# Side-chain edits at the interface between a minibinder and RodA

A glutamate on a strand of the target, the rod shape-determining protein RodA from Neisseria, meets three side chains of the starting binder at once: an arginine, a tyrosine and an asparagine. Around it lie exposed backbone groups, nonpolar side chains and several other charges.

Target sequence: MLIEENTATAATAITAYHQGVIEAGGEMWTQPIVLKSDTITLMADKKPLELHTGDFFQTASDEVLPEVIIVGTGAKQEFIHPKIIAEAASRGVGLECMNTASACRTLVLLQGEGRSVWAWLWP

Starting sequence of the 87-residue minibinder: MSPEEREKMRKYRRGQRILIPLLERILEIAPESIEFLASIKFRVENYDRRLFEFSAPNFFYHLRLKFKDNPEIMRLINEARREVLGQ

Folding the sequences together gives this model.
Amino acid sequence: MLIEENTATAATAITAYHQGVIEAGGEMWTQPIVLKSDTITLMADKKPLELHTGDFFQTASDEVLPEVIIVGTGAKQEFIHPKIIAEAASRGVGLECMNTASACRTLVLLQGEGRSVWAWLWP
Amino acid sequence: MSPEEREKMRKYRRGQRILIPLLERILEIAPESIEFLASIKFRVENYDRRLFEFSAPNFFYHLRLKFKDNPEIMRLINEARREVLGQ
Repeated sequence: MLIEENTATAATAITAYHQGVIEAGGEMWTQPIVLKSDTITLMADKKPLELHTGDFFQTASDEVLPEVIIVGTGAKQEFIHPKIIAEAASRGVGLECMNTASACRTLVLLQGEGRSVWAWLWP
Repeated sequence: MSPEEREKMRKYRRGQRILIPLLERILEIAPESIEFLASIKFRVENYDRRLFEFSAPNFFYHLRLKFKDNPEIMRLINEARREVLGQ
């Protein structure tokens, strides 16, 4: 039968990171990005502490939620509001916040295992 | 289950048994941090072995960063970190 495994993972695959630049989905990104399912989109111009639950979860969405969300906050670790992590937990979603180098490495490993993961990344 | 897989499962369960009491002890010292600590506890309790393995270093990184100015809490974190992550 049909096997269509490669195009979705290739669309969001991270292939390189250095400070200020993420190479993902065959593009080079110098602005913050969101990797969800099989799409990459630009993030609104926000800092990590300016994020709210609505940035991660839409109230009227038929999206299948991921097992975990990875947040890469740039060269240095920054925080997001703890209540966001608690609200993710109430939806059964883990949220891990780290510097972007670590986030990219973690994301590649989870994607390589076929796990369901979303990512918010500051270059 | 291979001996390697069995050993990894033992480390995972031991990590949970170390981290949960650590978080409870920290809460007693710094009750104002309850939301932060609960978010880690949820993940420690609900992650499977593989996700815990990937995330445990991050748990300790955030604990150390949050409590860097509290020597008593830092000592507890560092002792647990050595036991969970290995030396």

All structures and changes in binding described here come from computation, and none has been measured. Each variant is built on and compared with the template, meaning the best design so far.

The binder presents its second and third helices and the loop between them. Its R43, Y47 and N58 converge on the glutamate, target E96, while its D48 and R50 form salt bridges with target R115 and E113, respectively.

## E45R

Carrying E45R, the modelled complex appears about as stable as the template. Position 45 lies on the binder's second helix, and neither side chain makes a lasting contact with the target, which probably explains why the charge reversal matters so little. The starting design remains the template.

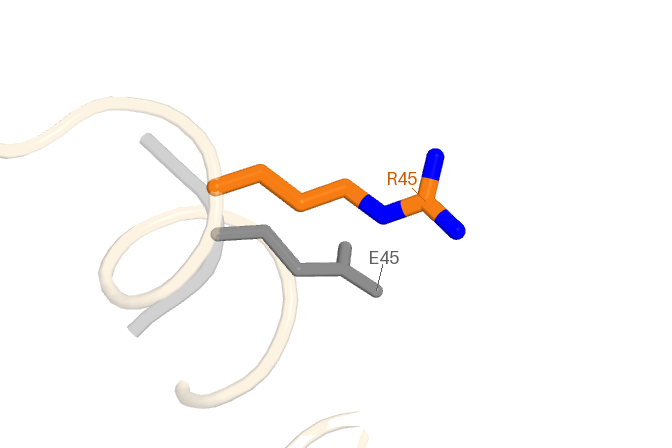
The E45R edit, with the old side chain in gray and the new one in orange; target residues, blue in other close-ups, are too distant to be drawn. These views use one predicted model apiece and draw its polar contacts as dashes; the text follows the consensus of the predictions, so the two can differ.

## E35R, R50M and F54Y

Together, E35R, R50M and F54Y are predicted to weaken binding. In the template, binder E35 lies against target K83, R50 pairs with target E113, and F54 rests on target L109, L110 and E113. The variant cannot be placed reliably, so its contacts are unknown. An arginine facing a lysine, a lost salt bridge and an added hydroxyl are all plausible costs, but they cannot be separated. None of the edits is kept.

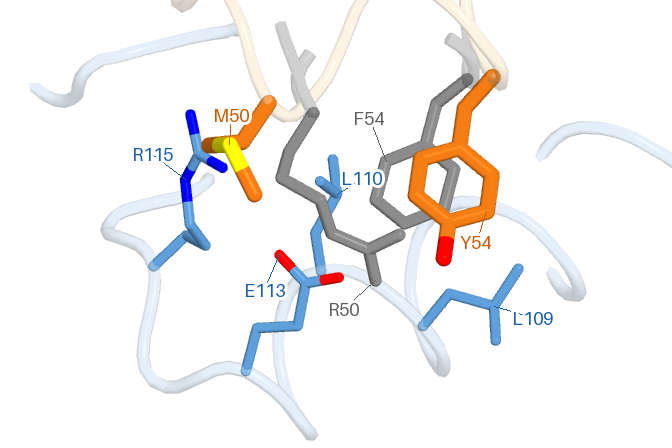
F54Y and R50M, superimposed on the template's pose, beside target L109, L110, E113 and R115.

## S55F

S55F in the binder is expected to raise affinity for the target greatly. The serine, on the third helix, only grazes target E96. The phenylalanine reaches target V68, I70, E96 and M98 on the strands, along with T106 and L110 on a helix. The ring apparently fills a largely hydrophobic pocket that serine leaves vacant, shielding nonpolar surface from water. This variant becomes the template.

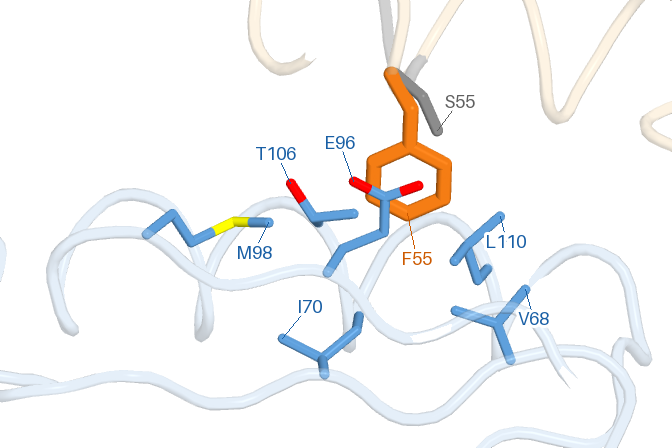
S55F among target V68, I70, E96, M98, T106 and L110.

## N58V

With N58V, the predicted complex appears far less stable than the template. Binder N58, on the third helix, hydrogen-bonds to target E96 and to the backbone of C97. Valine's side chain can form neither bond and only brushes target E96, C97 and M98. The likely cost is that polar groups lose their partner with little packing in return. N58 is retained.

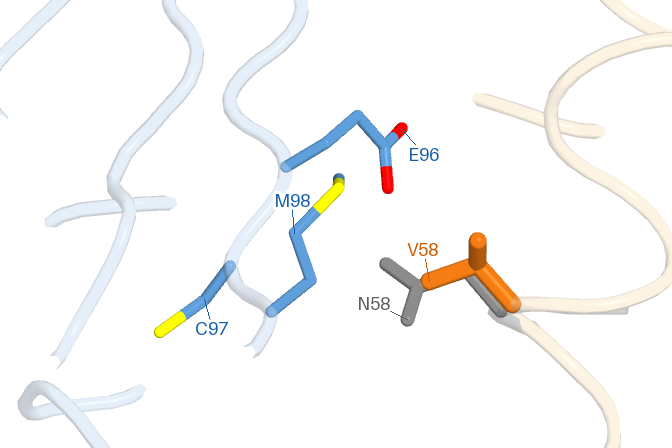
N58V beside target E96, C97 and M98.

## F55V, N58R and H62F

The combination of F55V, N58R and H62F sharply weakens predicted binding. In the template, binder F55 fills the pocket while N58 and H62, on the same helix, both bond to the backbone of target C97. No dependable arrangement emerges for the variant. Valine may underfill the pocket, arginine may be too long, and phenylalanine lacks histidine's hydrogen-bonding nitrogens, but the share of each is unknown. The template stands.

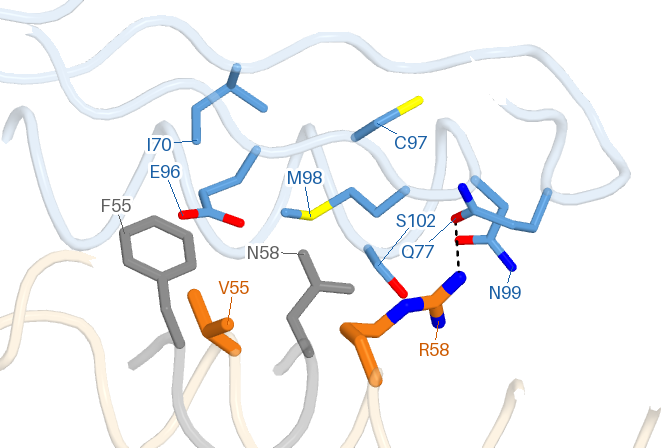
F55V and N58R with target I70, Q77, E96, C97, M98, N99 and S102.

## F54V

F54V is expected to raise affinity substantially. The binder's phenylalanine lies against target L109, L110 and E113, whereas valine only skims T106, L109 and L110. Contacts alone do not explain a gain from touching less. One possibility is that a large ring crowds the target helix and keeps neighboring binder residues from seating well. V54 joins F55 in the template.

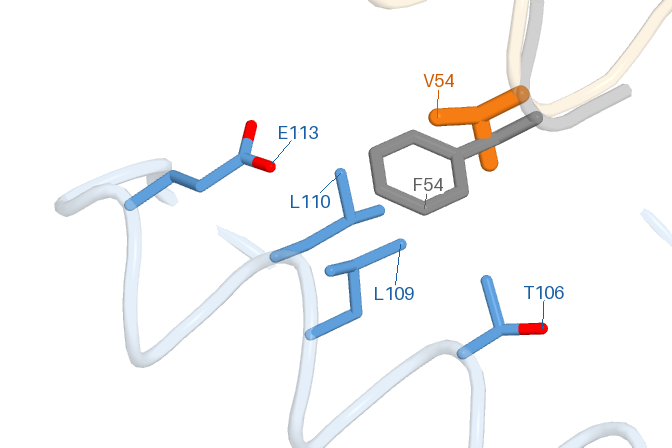
F54V opposite target T106, L109, L110 and E113.

## E35V, N58R and H62L

Carrying E35V, N58R and H62L, the computed complex appears much less stable than the template. Binder V35 touches target P82 as well as K83, but offers the lysine no opposite charge. R58 keeps the bond to the target's C97 backbone, exchanges E96 for Q77 as a partner and leans on M98. L62 gives up histidine's bond to target C97 and settles against F79. The new contacts seem not to repay the polar losses, though no single edit can be blamed. All three are discarded.

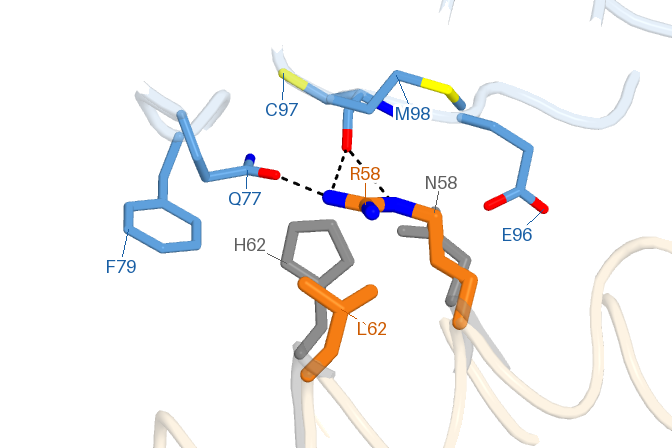
N58R and H62L with target Q77, F79, E96, C97 and M98.

## H62L

H62L alone weakens predicted binding. Leucine lies against target Q77 and F79, but histidine's packing and backbone hydrogen bond at target C97 disappear. Contacts also shift elsewhere: binder F36 gains target F79, for example, while binder Y47 loses target V68. Nonpolar contact appears to be a poor substitute for that bond. The loss is smaller than in the preceding variant, suggesting that E35V, N58R or both add a cost there. H62 stays.

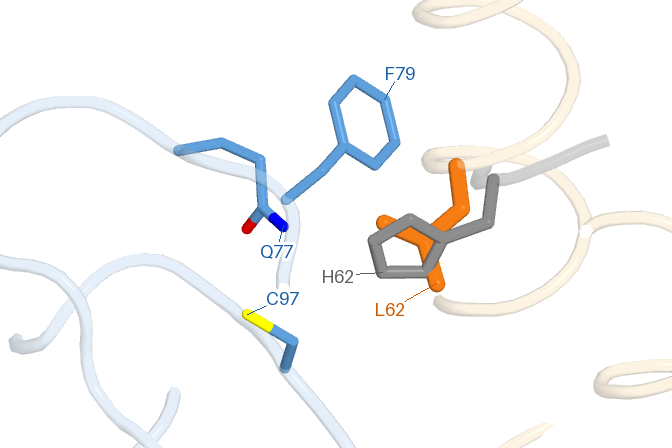
H62L beside target Q77, F79 and C97.

## F42N, F59W and Y61D

F42N, F59W and Y61D together are expected to raise affinity. On the binder's second helix, F42 rests on target A89 and G92, while N42 hardly reaches A89. On the third, D61 likewise keeps little of the tyrosine's contact with target Q77. W59 donates a hydrogen bond to target E96, which phenylalanine only grazes, and binder N58 releases E96 while gaining contact with target M98.

The bond from tryptophan's indole NH is an attractive explanation, but no variant isolates it. All three edits enter the template.

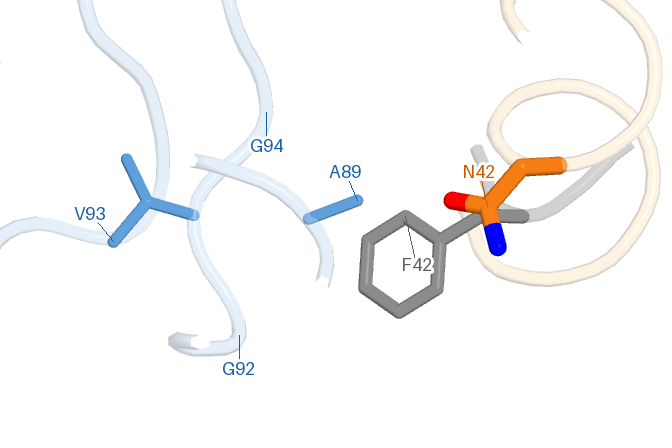
F42N near target A89, G92, V93 and G94.

## R43I, L51R and L65K

With R43I, L51R and L65K, the modelled complex appears far less stable than the template. Binder R43 had formed a salt bridge with target E96 and a hydrogen bond to the L95 backbone. Binder L51 had nestled against target V68, L110 and R115, and L65 against target F79. The variant's position on the target is uncertain. Removing a paired charge and placing new charges at largely nonpolar contacts could each contribute. The edits are dropped.

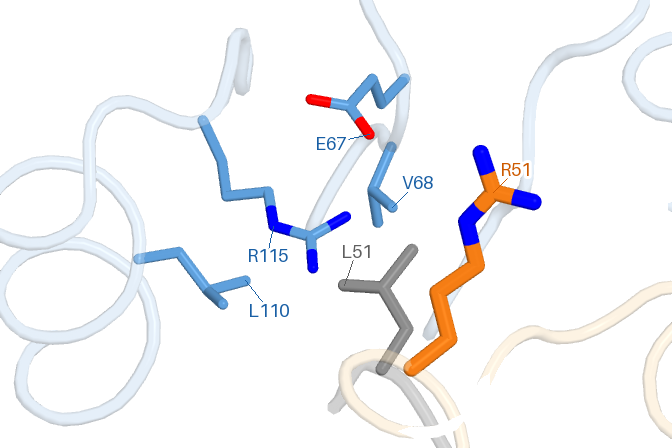
L51R, superimposed on the template's pose, with target E67, V68, L110 and R115.

## S39I

S39I has no appreciable effect on predicted binding. The serine, on the binder's second helix, touches target I85, and isoleucine adds P82. However, binder E35 and F36 lose contact with target P82 and F79, respectively, and H62 loses a hydrogen bond to target Q77. Gains and losses may cancel, and the template keeps S39.

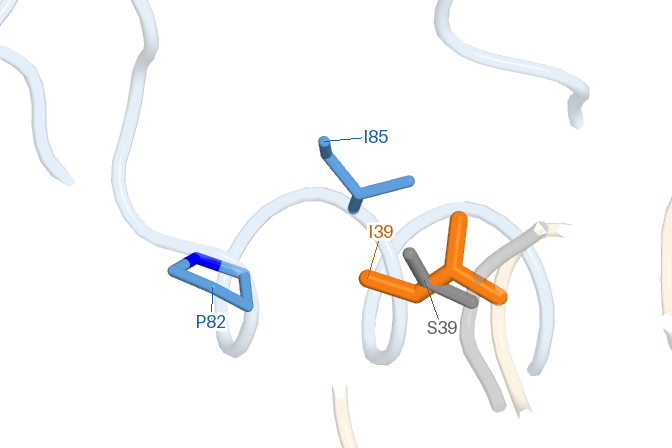
S39I beside target P82 and I85.

## N42S

N42S in the binder is expected to leave affinity essentially intact. Asparagine and serine both make only glancing contact with target A89, so there seems to be little to gain or lose. The edit is not adopted.

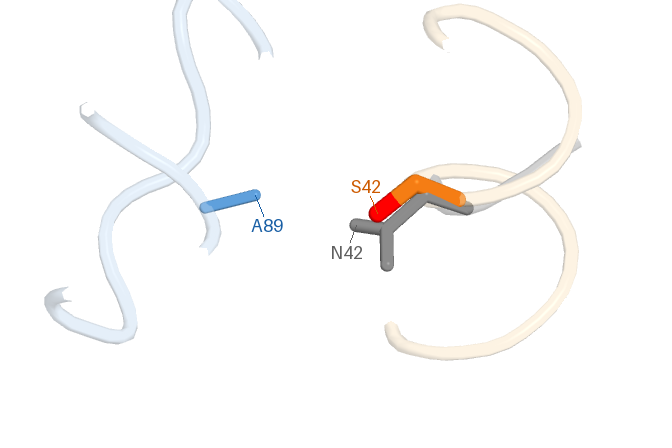
N42S near target A89.

## S39F

Carrying S39F, the predicted complex appears less stable than the template. Like serine, the ring touches only target I85, while binder E35 loses target P82 and binder K66 loses target F79. Since isoleucine is tolerated here, the larger ring may exceed the available room and displace its neighbors. S39 is retained.

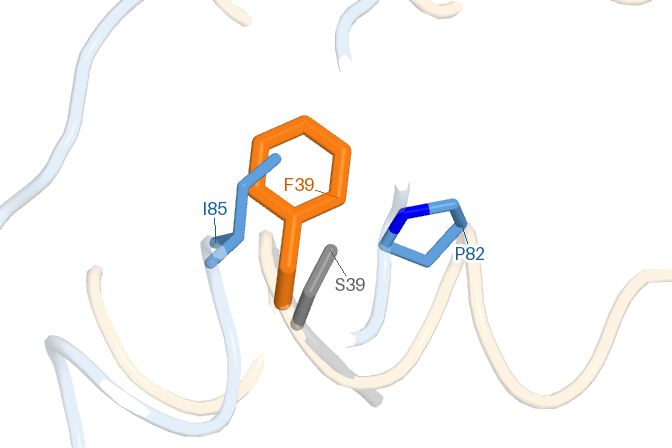
S39F beside target P82 and I85.

## N42V

N42V leaves predicted binding about the same. Valine sits more fully against target A89 than asparagine does, and binder S39 gains target P82, but binder K66 loses target F79. A little extra packing at this position appears to bring no net benefit. The template is unchanged.

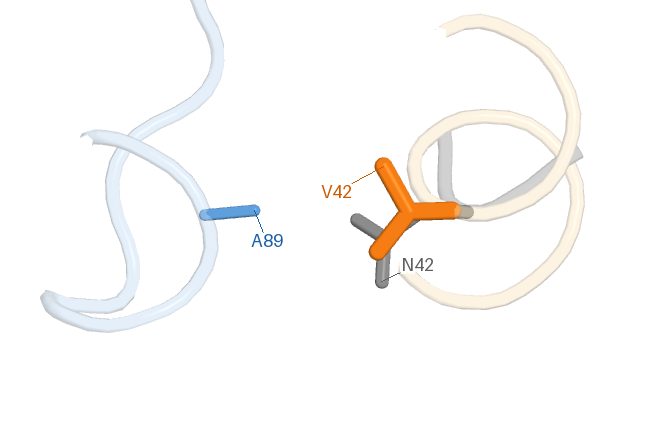
N42V near target A89.

## L51M

L51M is expected to preserve affinity. On the binder's third helix, methionine meets the same target residues as leucine: V68, L110 and R115. A nonpolar side chain of similar volume apparently serves equally well, and L51 stays.

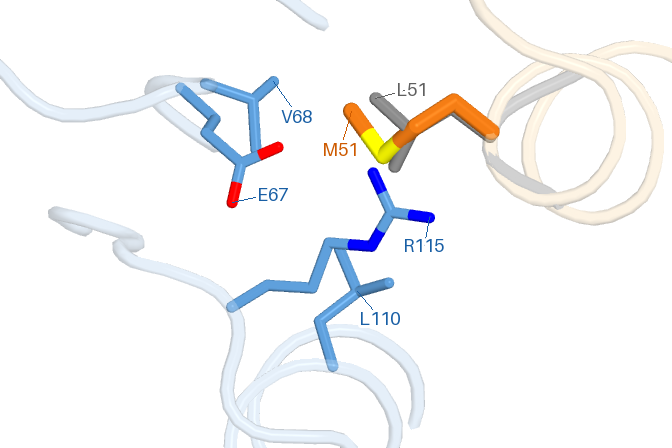
L51M among target E67, V68, L110 and R115.

## N42H, Y47Q and R50A

With N42H, Y47Q and R50A, the computed complex appears far less stable than the template. Binder H42 makes fuller contact with target A89. In the binder's loop, Q47 keeps a hydrogen bond to target E96 but loses the tyrosine's packing against G94 and E96. A50 forfeits the salt bridge to target E113 and scarcely reaches R115. Binder L51, F55 and H62 also lose contact with target L110, I70 and F79, respectively. The missing ring and salt bridge are plausible causes, although neither is tested alone. The edits are not kept.

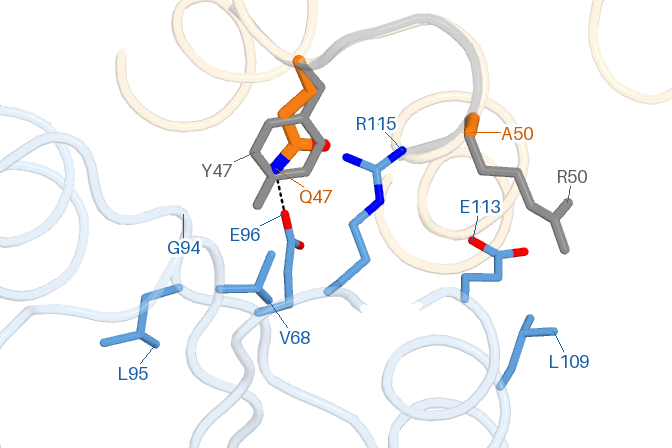
Y47Q and R50A with target V68, G94, L95, E96, L109, E113 and R115.

## The design carrying F42N, F54V, S55F, F59W and Y61D

The best design overall combines these five edits and is predicted to bind far better than the starting design, with a confidently modelled interface.

Final sequence: MSPEEREKMRKYRRGQRILIPLLERILEIAPESIEFLASIKNRVENYDRRLFEVFAPNWFDHLRLKFKDNPEIMRLINEARREVLGQ

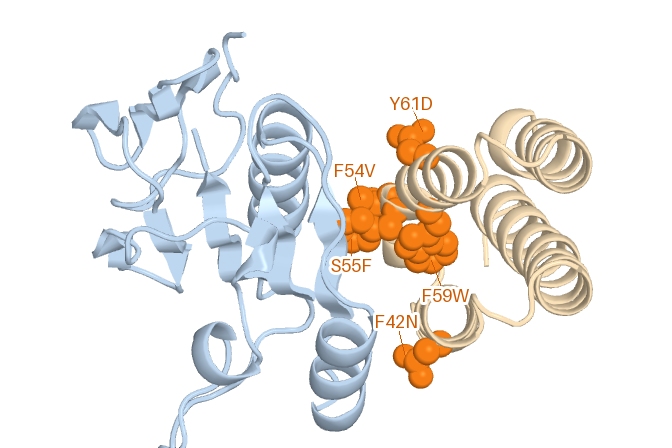
The whole final complex, with the target in pale blue, the binder in pale orange and the side chains that differ from the start as orange spheres.

Against RodA, the predictions favor a large hydrophobic side chain at binder position 55, with phenylalanine filling the pocket around target I70 and M98. Beside it, they favor a compact valine at 54 and leucine or methionine at 51. They also favor hydrogen-bonding side chains at 58 and 62, where asparagine and histidine engage the backbone of target C97.

The preferred design surrounds target E96 with binder R43, Y47 and W59, pairs binder E35 and R50 with target K83 and E113, and sets binder L65 against target F79, though the evidence for these comes only from combined edits. Binder position 45 tolerates a charge reversal, 42 accepts asparagine, serine or valine, and 39 accepts serine or isoleucine. The predictions argue against aromatic bulk at 39 or 54, a small residue at 55, and nonpolar replacements at 58 or 62.